The target was a chemoreceptor zinc-binding domain-containing protein from Guyparkeria. Its site was a largely helical surface, with aromatic and aliphatic side chains among polar ones, approached by helices 1 and 3 of a 72-residue minibinder.

Target sequence: MSASSQTLPDSFDYQAFIDGFEEVTYWHFDWYSRIMAVLLYNTPRPTLSEHECRFGRFLESHGAPPGRQGEFDKVHQLHVKMHKAADTLITSAEGGEQAEREAFDEFVELQSLFLATCFNLMRDAYSDSCELAQRQGMTPTI

Starting binder: GLFSDVLIVLIASIYLDVIKASGNSKKQKEFEKRLEEIVKEVKEKYPDDDNEQIKVLDKRGAKLLYDIVRSN

Predicted starting complex, target first:
């Protein structure tokens, strides 16, 4: 085995991940509010591409916190679903149709689940960083 | 708890930004009043469940927004 393949990833920068994830989550909520404004008031739309979104680019350029790949993948899946749902809703609105109540409620349901999943990932990453620092006799960086 | 209080403020601010885009001060004031009532109810009903507070507030806030905007 190579020396690098057996070492634990003790260099994962929890502070950089949590700070960056929090920042891009804030911008994604701004995006969500703009989608809602399009649906309700026909304001100019934001980008609908998850790859052009700051949140999406963060997910594509960063790895999950150790042991948290499942939560990270779920955040990614929900993010993609939100952009697809927004694209569908915006396309219908541009065709002159108001969003049906059921479709609006489904989009809100996705947002609520996405929000909770993002919060849980940040909280779990923070808790992990505190446990790691305690085991190493260090003060947590966050 | 403290984390839920921060997210409650964030959720409220998101929907307040949306209603402000309407330019309708009467609907905005109605939304603000009823949203404050929802926040109180959610905190009272789920005092020890931060995730439930957040999820219920988000869903009820969005539903209220839709109803107020689509009223005449």
């Amino acid at each position: 085995m190579s020396a690098s393949s057996q070492t634990l990833p003790d260099s994962f920068d929890y502070q950089a991940f949590i700070d960056g994830f929090e920042e891009v989550t804030y911008w994604h909520f701004d995006w969500y509010s703009r989608i809602m404004a399009v649906l309700l008031y026909n304001t100019p739309r934001p980008t609908l591409s998850e790859h052009e979104c700051r949140f999406g680019r963060f997910l594509e350029s960063h790895g999950a916190p150790p042991g948290r790949q499942g939560e990270f993948d779920k955040v990614h899946q929900l993010h993609v679903k939100m952009h697809k749902a927004a694209d569908t809703l915006i396309t219908s609105a541009e065709g002159g149709e108001q969003a049906e109540r059921e479709a609006f409620d489904e989009f809100v349901e996705l947002q609520s689940l996405f929000l909770a999943t993002c919060f849980n990932l940040m909280r779990d990453a923070y808790s992990d960083s505190c446990e790691l620092a305690q085991r190493q006799g260090m003060t947590p960086t966050i | 708890g403290l984390f839920s209080d921060v997210l409650i403020v964030l959720i409220a601010s998101i929907y307040l930004d949306v209603i402000k885009a309407s330019g309708n001060s009467k609907k905005q004031k109605e939304f603000e009043k009823r949203l404050e009532e929802i926040v109180k109810e959610v905190k009272e009903k789920y005092p020890d469940d931060d995730n439930e507070q957040i999820k219920v507030l988000d869903k009820r806030g969005a539903k209220l927004l839709y109803d107020i905007v689509r009223s005449n």

All structures and outcomes here are unverified model predictions, not measurements. Each mutant was compared with the parent, the best design up to that point.

## Mutant 1: Leu65Trp and Arg70Phe

With these helix 3 edits, the complex was predicted to form less readily. Trp65 extended leucine's contact with target Leu40 to Met36 and Phe104, and Phe70 rested on target Leu39 and Gln98, which arginine had only grazed. Binder Ile14 and Val69 lost aromatic contacts, however, so the added bulk may have disturbed the fit elsewhere.

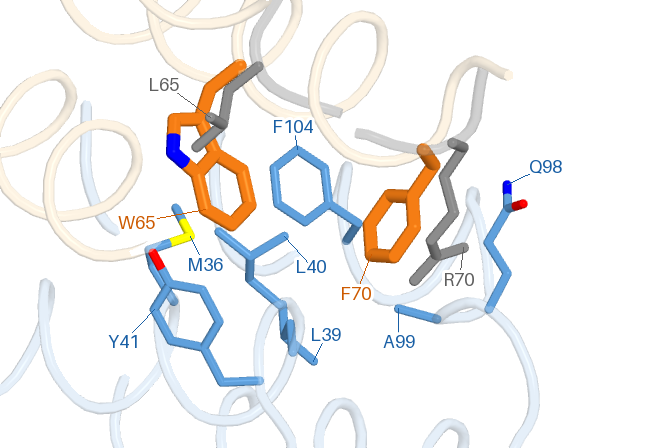
Leu65Trp and Arg70Phe near target Met36, Leu39, Leu40 and Phe104, with old side chains gray, new ones orange and target residues blue. Here and below, any dashes link polar atoms that lie close in one sampled model; only those that persist from model to model count as bonds in the text.

## Mutant 2: Leu10Asn and Val18Tyr

Predicted affinity worsened sharply with this helix 1 pair, and the binder could not be placed reliably. Leu10 had lain against target Tyr26 and Phe29, and Val18 against target Ser33 and Met36. A polar amide among aromatics, or a large ring in valine's space, could each explain the result.

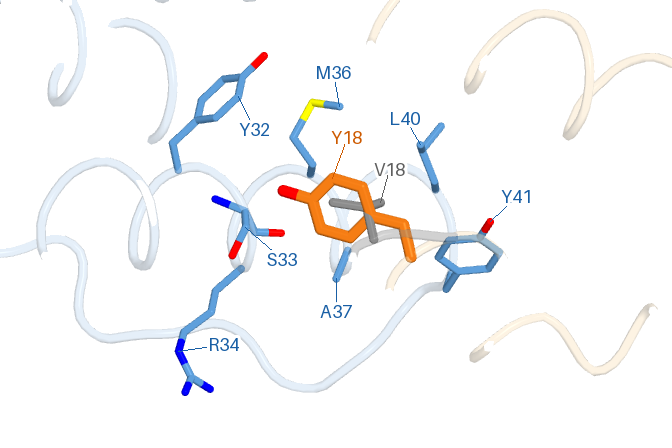
Val18Tyr near target Ser33, Met36 and Tyr41.

## Mutant 3: Lys59Arg and Ala62Ile

Swapped into helix 3, these edits greatly impaired modelled binding and left the pose uncertain. Lys59 had formed a salt bridge with target Glu109, and Ala62 had sat against target Val108. Arginine kept the charge, so crowding by isoleucine seemed the likelier cause.

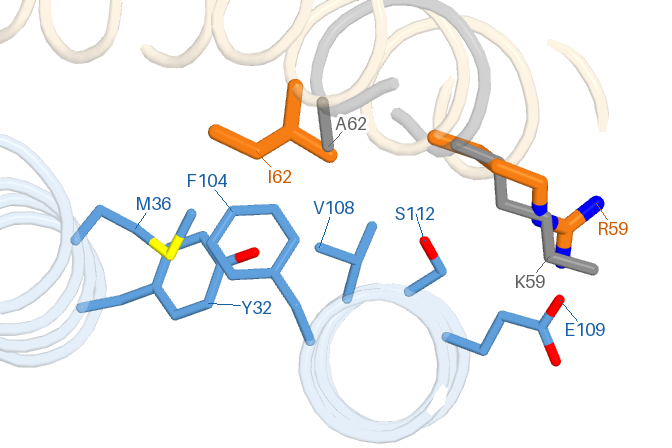
Ala62Ile and Lys59Arg near target Phe104, Val108 and Glu109.

## Mutant 4: Val18Ala and Ala21Leu

This helix 1 pair appeared beneficial to predicted binding and became the parent. Ala18 kept target Ser33 but gave up Met36, while position 21 moved from target Tyr41 to Arg34 and Ala37. The backbone of binder Ile14 gained a hydrogen bond to target Ser33, suggesting that redistributing bulk let the helix settle closer.

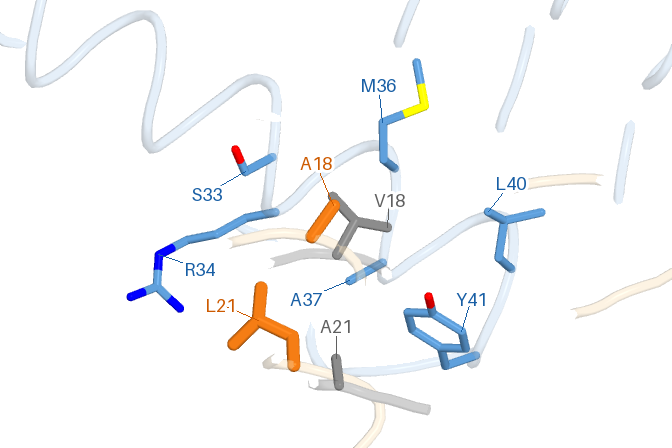
Val18Ala and Ala21Leu near target Ser33, Arg34, Ala37 and Tyr41.

## Mutant 5: Asp17Glu and Ser22Ile

Computed binding under these helix 1 edits was severely impaired. Glu17 lost aspartate's faint contact with target Ser33, while Ile22, like serine, lay against target Tyr41. Hydrogen bonds from binder Ile14 to target Ser33 and binder Tyr15 to target Tyr32 disappeared, perhaps because the helix shifted.

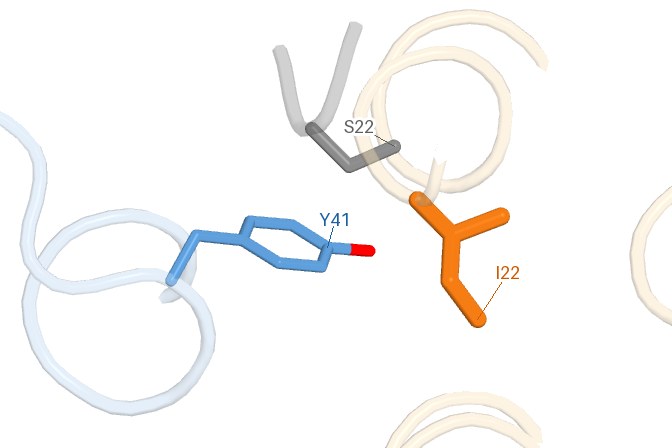
Ser22Ile beside target Tyr41.

## Mutant 6: Ile11Leu and Arg70Lys

With these edits, the complex was expected to form far less readily. Position 11, in helix 1, still met target Leu115. In this parent, Arg70 on helix 3 had made a salt bridge to target Glu100 and a hydrogen bond to the backbone of target Leu39. Lysine kept neither, plausibly lacking arginine's reach and broad hydrogen-bonding head.

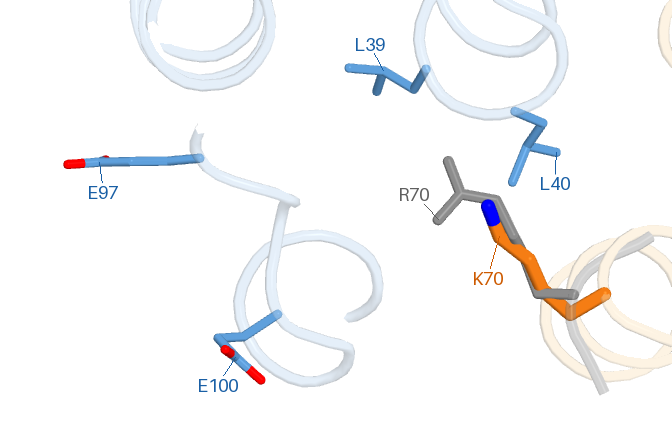
Arg70Lys near target Leu39 and Glu100.

## Mutant 7: Ala18Gly and Ile19Lys

Predicted affinity fell steeply with this helix 1 pair. Gly18 lost alanine's packing against target Ser33, and Lys19 lost isoleucine's marginal contact with target Tyr41. Binder Ile11 also left target Leu115. Glycine may have both removed a useful methyl group and loosened the helix.

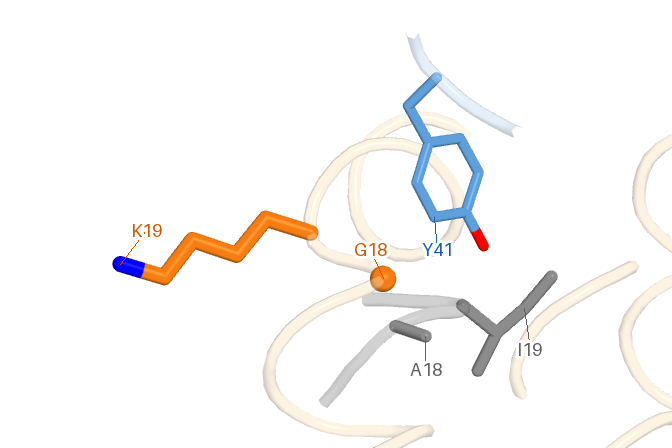
Ala18Gly and Ile19Lys near target Tyr41, with the old binder laid onto the new pose.

## Mutant 8: Ala62Ile and Val69Trp

Introduced into helix 3, these edits badly impaired modelled binding, and no reliable pose emerged. Ala62 had fitted against target Phe104 and Val108, and Val69 against target Leu40 and Tyr41. Both replacements may have been too large. Ile62 had now accompanied two such outcomes, although never alone.

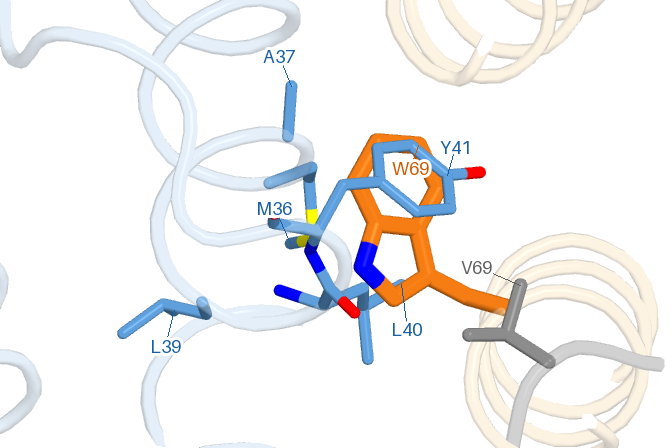
Val69Trp near target Leu40 and Tyr41, with the mutant laid onto the earlier design's pose.

## Mutant 9: Phe3Val and Ile19Ser

These helix 1 edits appeared detrimental to predicted binding. Phe3 had lain against target Arg123, whereas the shorter valine found no lasting partner. Position 19 only brushed target Tyr41 either way, making the lost ring the more evident explanation.

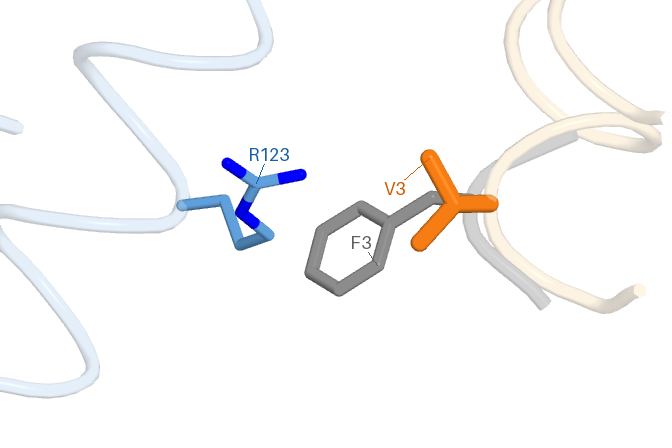
Phe3Val near target Arg123.

## Mutant 10: Asp17Asn and Ser22Ala

Computed binding under this helix 1 pair was much weaker. Asn17 turned a glancing contact with target Ser33 into a hydrogen bond, and Ala22 stayed against target Tyr41. The contacts did not explain the loss.

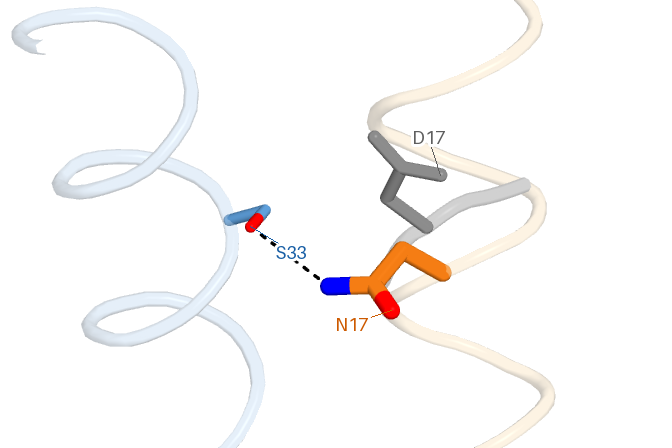
Asp17Asn beside target Ser33.

## Mutant 11: Ile11Tyr and Ile54Val

With these edits, the complex was predicted to form far less readily, with no dependable pose. Ile11 in helix 1 had packed against target Leu115, which Ile54 in helix 3 only skimmed. Tyrosine may have overfilled a space shaped for isoleucine, although the shortening at 54 could have contributed.

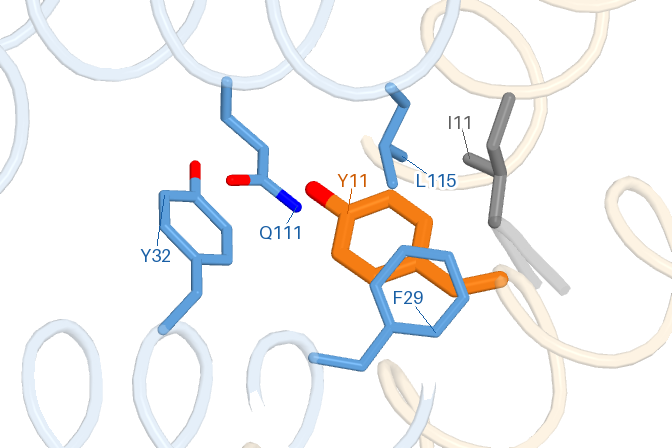
Ile11Tyr among target Phe29, Tyr32, Gln111 and Leu115.

## Mutant 12: Tyr66Thr and Val69Ile

Predicted affinity dropped markedly with this helix 3 pair. Tyr66 had covered target Leu40, Arg101 and Phe104, a patch that threonine scarcely reached. Ile69 kept target Tyr41 but lost Leu40. Uncovering this largely hydrophobic surface was probably costly.

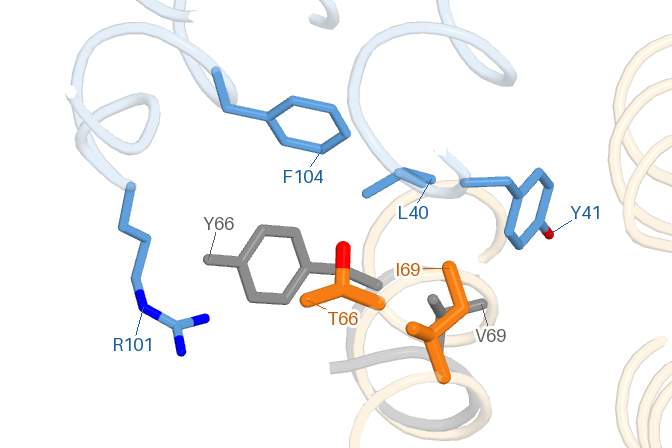
Tyr66Thr and Val69Ile near target Leu40, Tyr41, Arg101 and Phe104.

## Mutant 13: Ile14Val and Asp58Asn

Swapped into the parent, these edits greatly boosted modelled binding and were carried forward. In helix 1, Val14 kept target Phe29 and Tyr32, and packed against Ser33 in place of the earlier backbone hydrogen bond. In helix 3, Asn58 kept a hydrogen bond to target Ser112 but switched its backbone partner from Ser112 to Val108; unlike aspartate, an amide can donate to a backbone carbonyl. Binder Phe3 moved from target Arg123 to Glu22, Thr25 and Cys118. Either edit could have driven the gain.

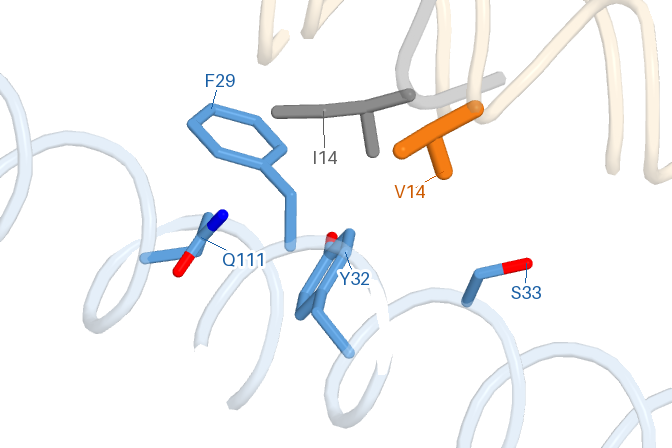
Ile14Val among target Phe29, Tyr32 and Ser33.

## Mutant 14: Ser4Lys and Val14Ala

This helix 1 pair appeared beneficial to predicted binding and became the parent. Lys4, like serine, lay against target Phe119, while Ala14 retained only target Phe29. Binder Val6 gained target Glu22 and binder Tyr15 gained target Met36, although binder Ala18 and Leu21 left target Tyr41. Less bulk at 14 may have let its neighbours approach.

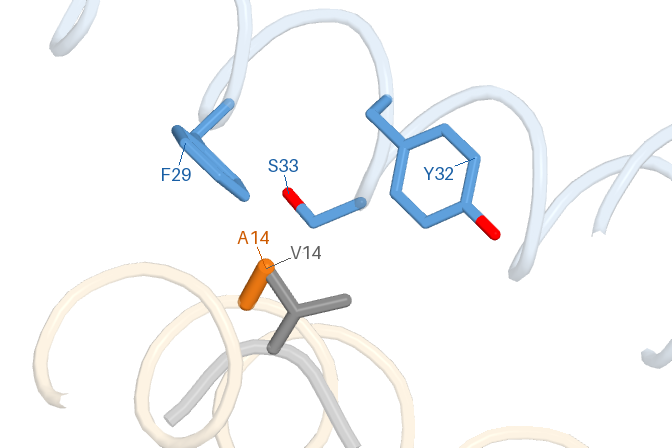
Val14Ala near target Phe29, Tyr32 and Ser33.

## Mutant 15: Leu21Ser and Lys59Arg

Computed binding under these edits was essentially preserved, and the parent stayed. Ser21 in helix 1 lost leucine's packing against target Ala37, perhaps offset by new hydrogen bonds from the backbones of binder Ala14 and Ala18 to target Ser33. Arg59 in helix 3 kept the salt bridge to target Glu109, adding to the suspicion on Ile62 in mutant 3.

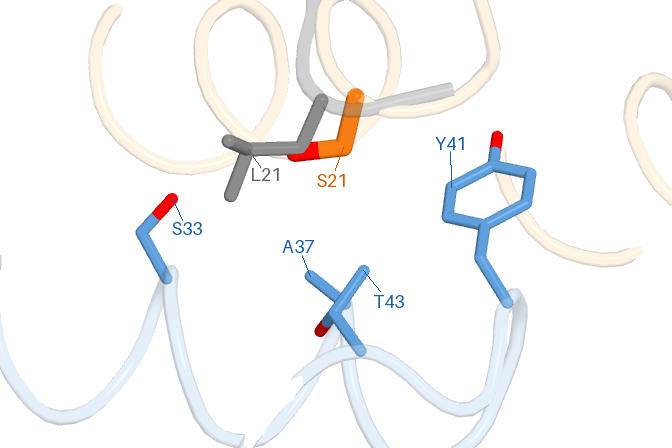
Leu21Ser near target Ala37, Tyr41 and Thr43.

## Mutant 16: Leu16Glu and Asn51Ala

With these edits, the complex was expected to form about as readily, and the parent again stayed. Position 16 in helix 1 had no lasting target contact either way. In helix 3, Ala51 traded asparagine's hydrogen bond with target Asn120 for packing against Phe119, apparently an even exchange.

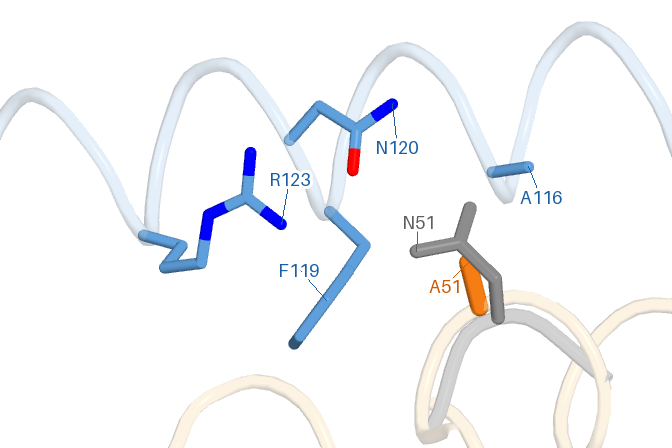
Asn51Ala near target Phe119 and Asn120.

## What the target wanted

The best design was mutant 14, carrying Ser4Lys, Ile14Ala, Val18Ala, Ala21Leu and Asp58Asn. It was predicted to bind far better than the start, with a confidently modelled interface.

Final binder: GLFKDVLIVLIASAYLDAIKLSGNSKKQKEFEKRLEEIVKEVKEKYPDDDNEQIKVLNKRGAKLLYDIVRSN

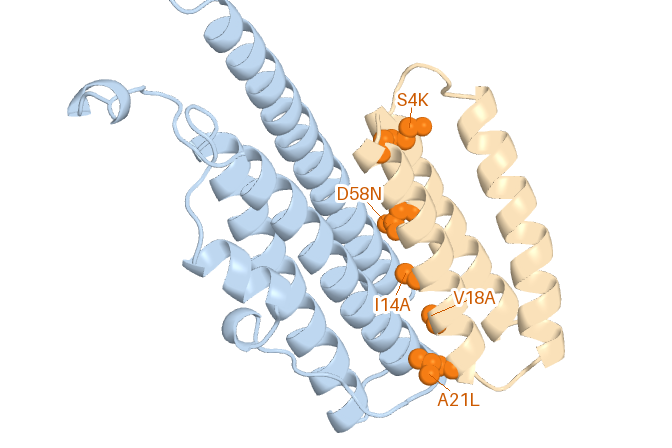
The final complex, with the target pale blue, the binder pale orange and side chains that differ from the start as orange spheres.

Since edits came in pairs, the preferences at single positions remained inferences. On helix 1, the predictions favored hydrophobic Phe3, Leu7, Leu10 and Ile11 over target Tyr26, Phe29, Leu115 and Phe119, with Tyr15 hydrogen-bonded to target Tyr32. Near target Phe29 and Ser33, they favored alanine at binder positions 14 and 18.

On helix 3, they favored Asn58 between target Val108 and Ser112, a positive charge at 59 opposite target Glu109, and a small Ala62 against target Phe104 and Val108. Aromatic Tyr66 and compact Val69 covered the patch around target Leu40.

Binder positions 16, 21 and 51 appeared tolerant. The predictions argued against extra bulk at 11, 18, 62, 65 and 69, glycine at 18, a polar residue at 10, and losing the rings at 3 and 66. They also favored leaving Asp17, Ile19, Ser22 and Arg70 alone.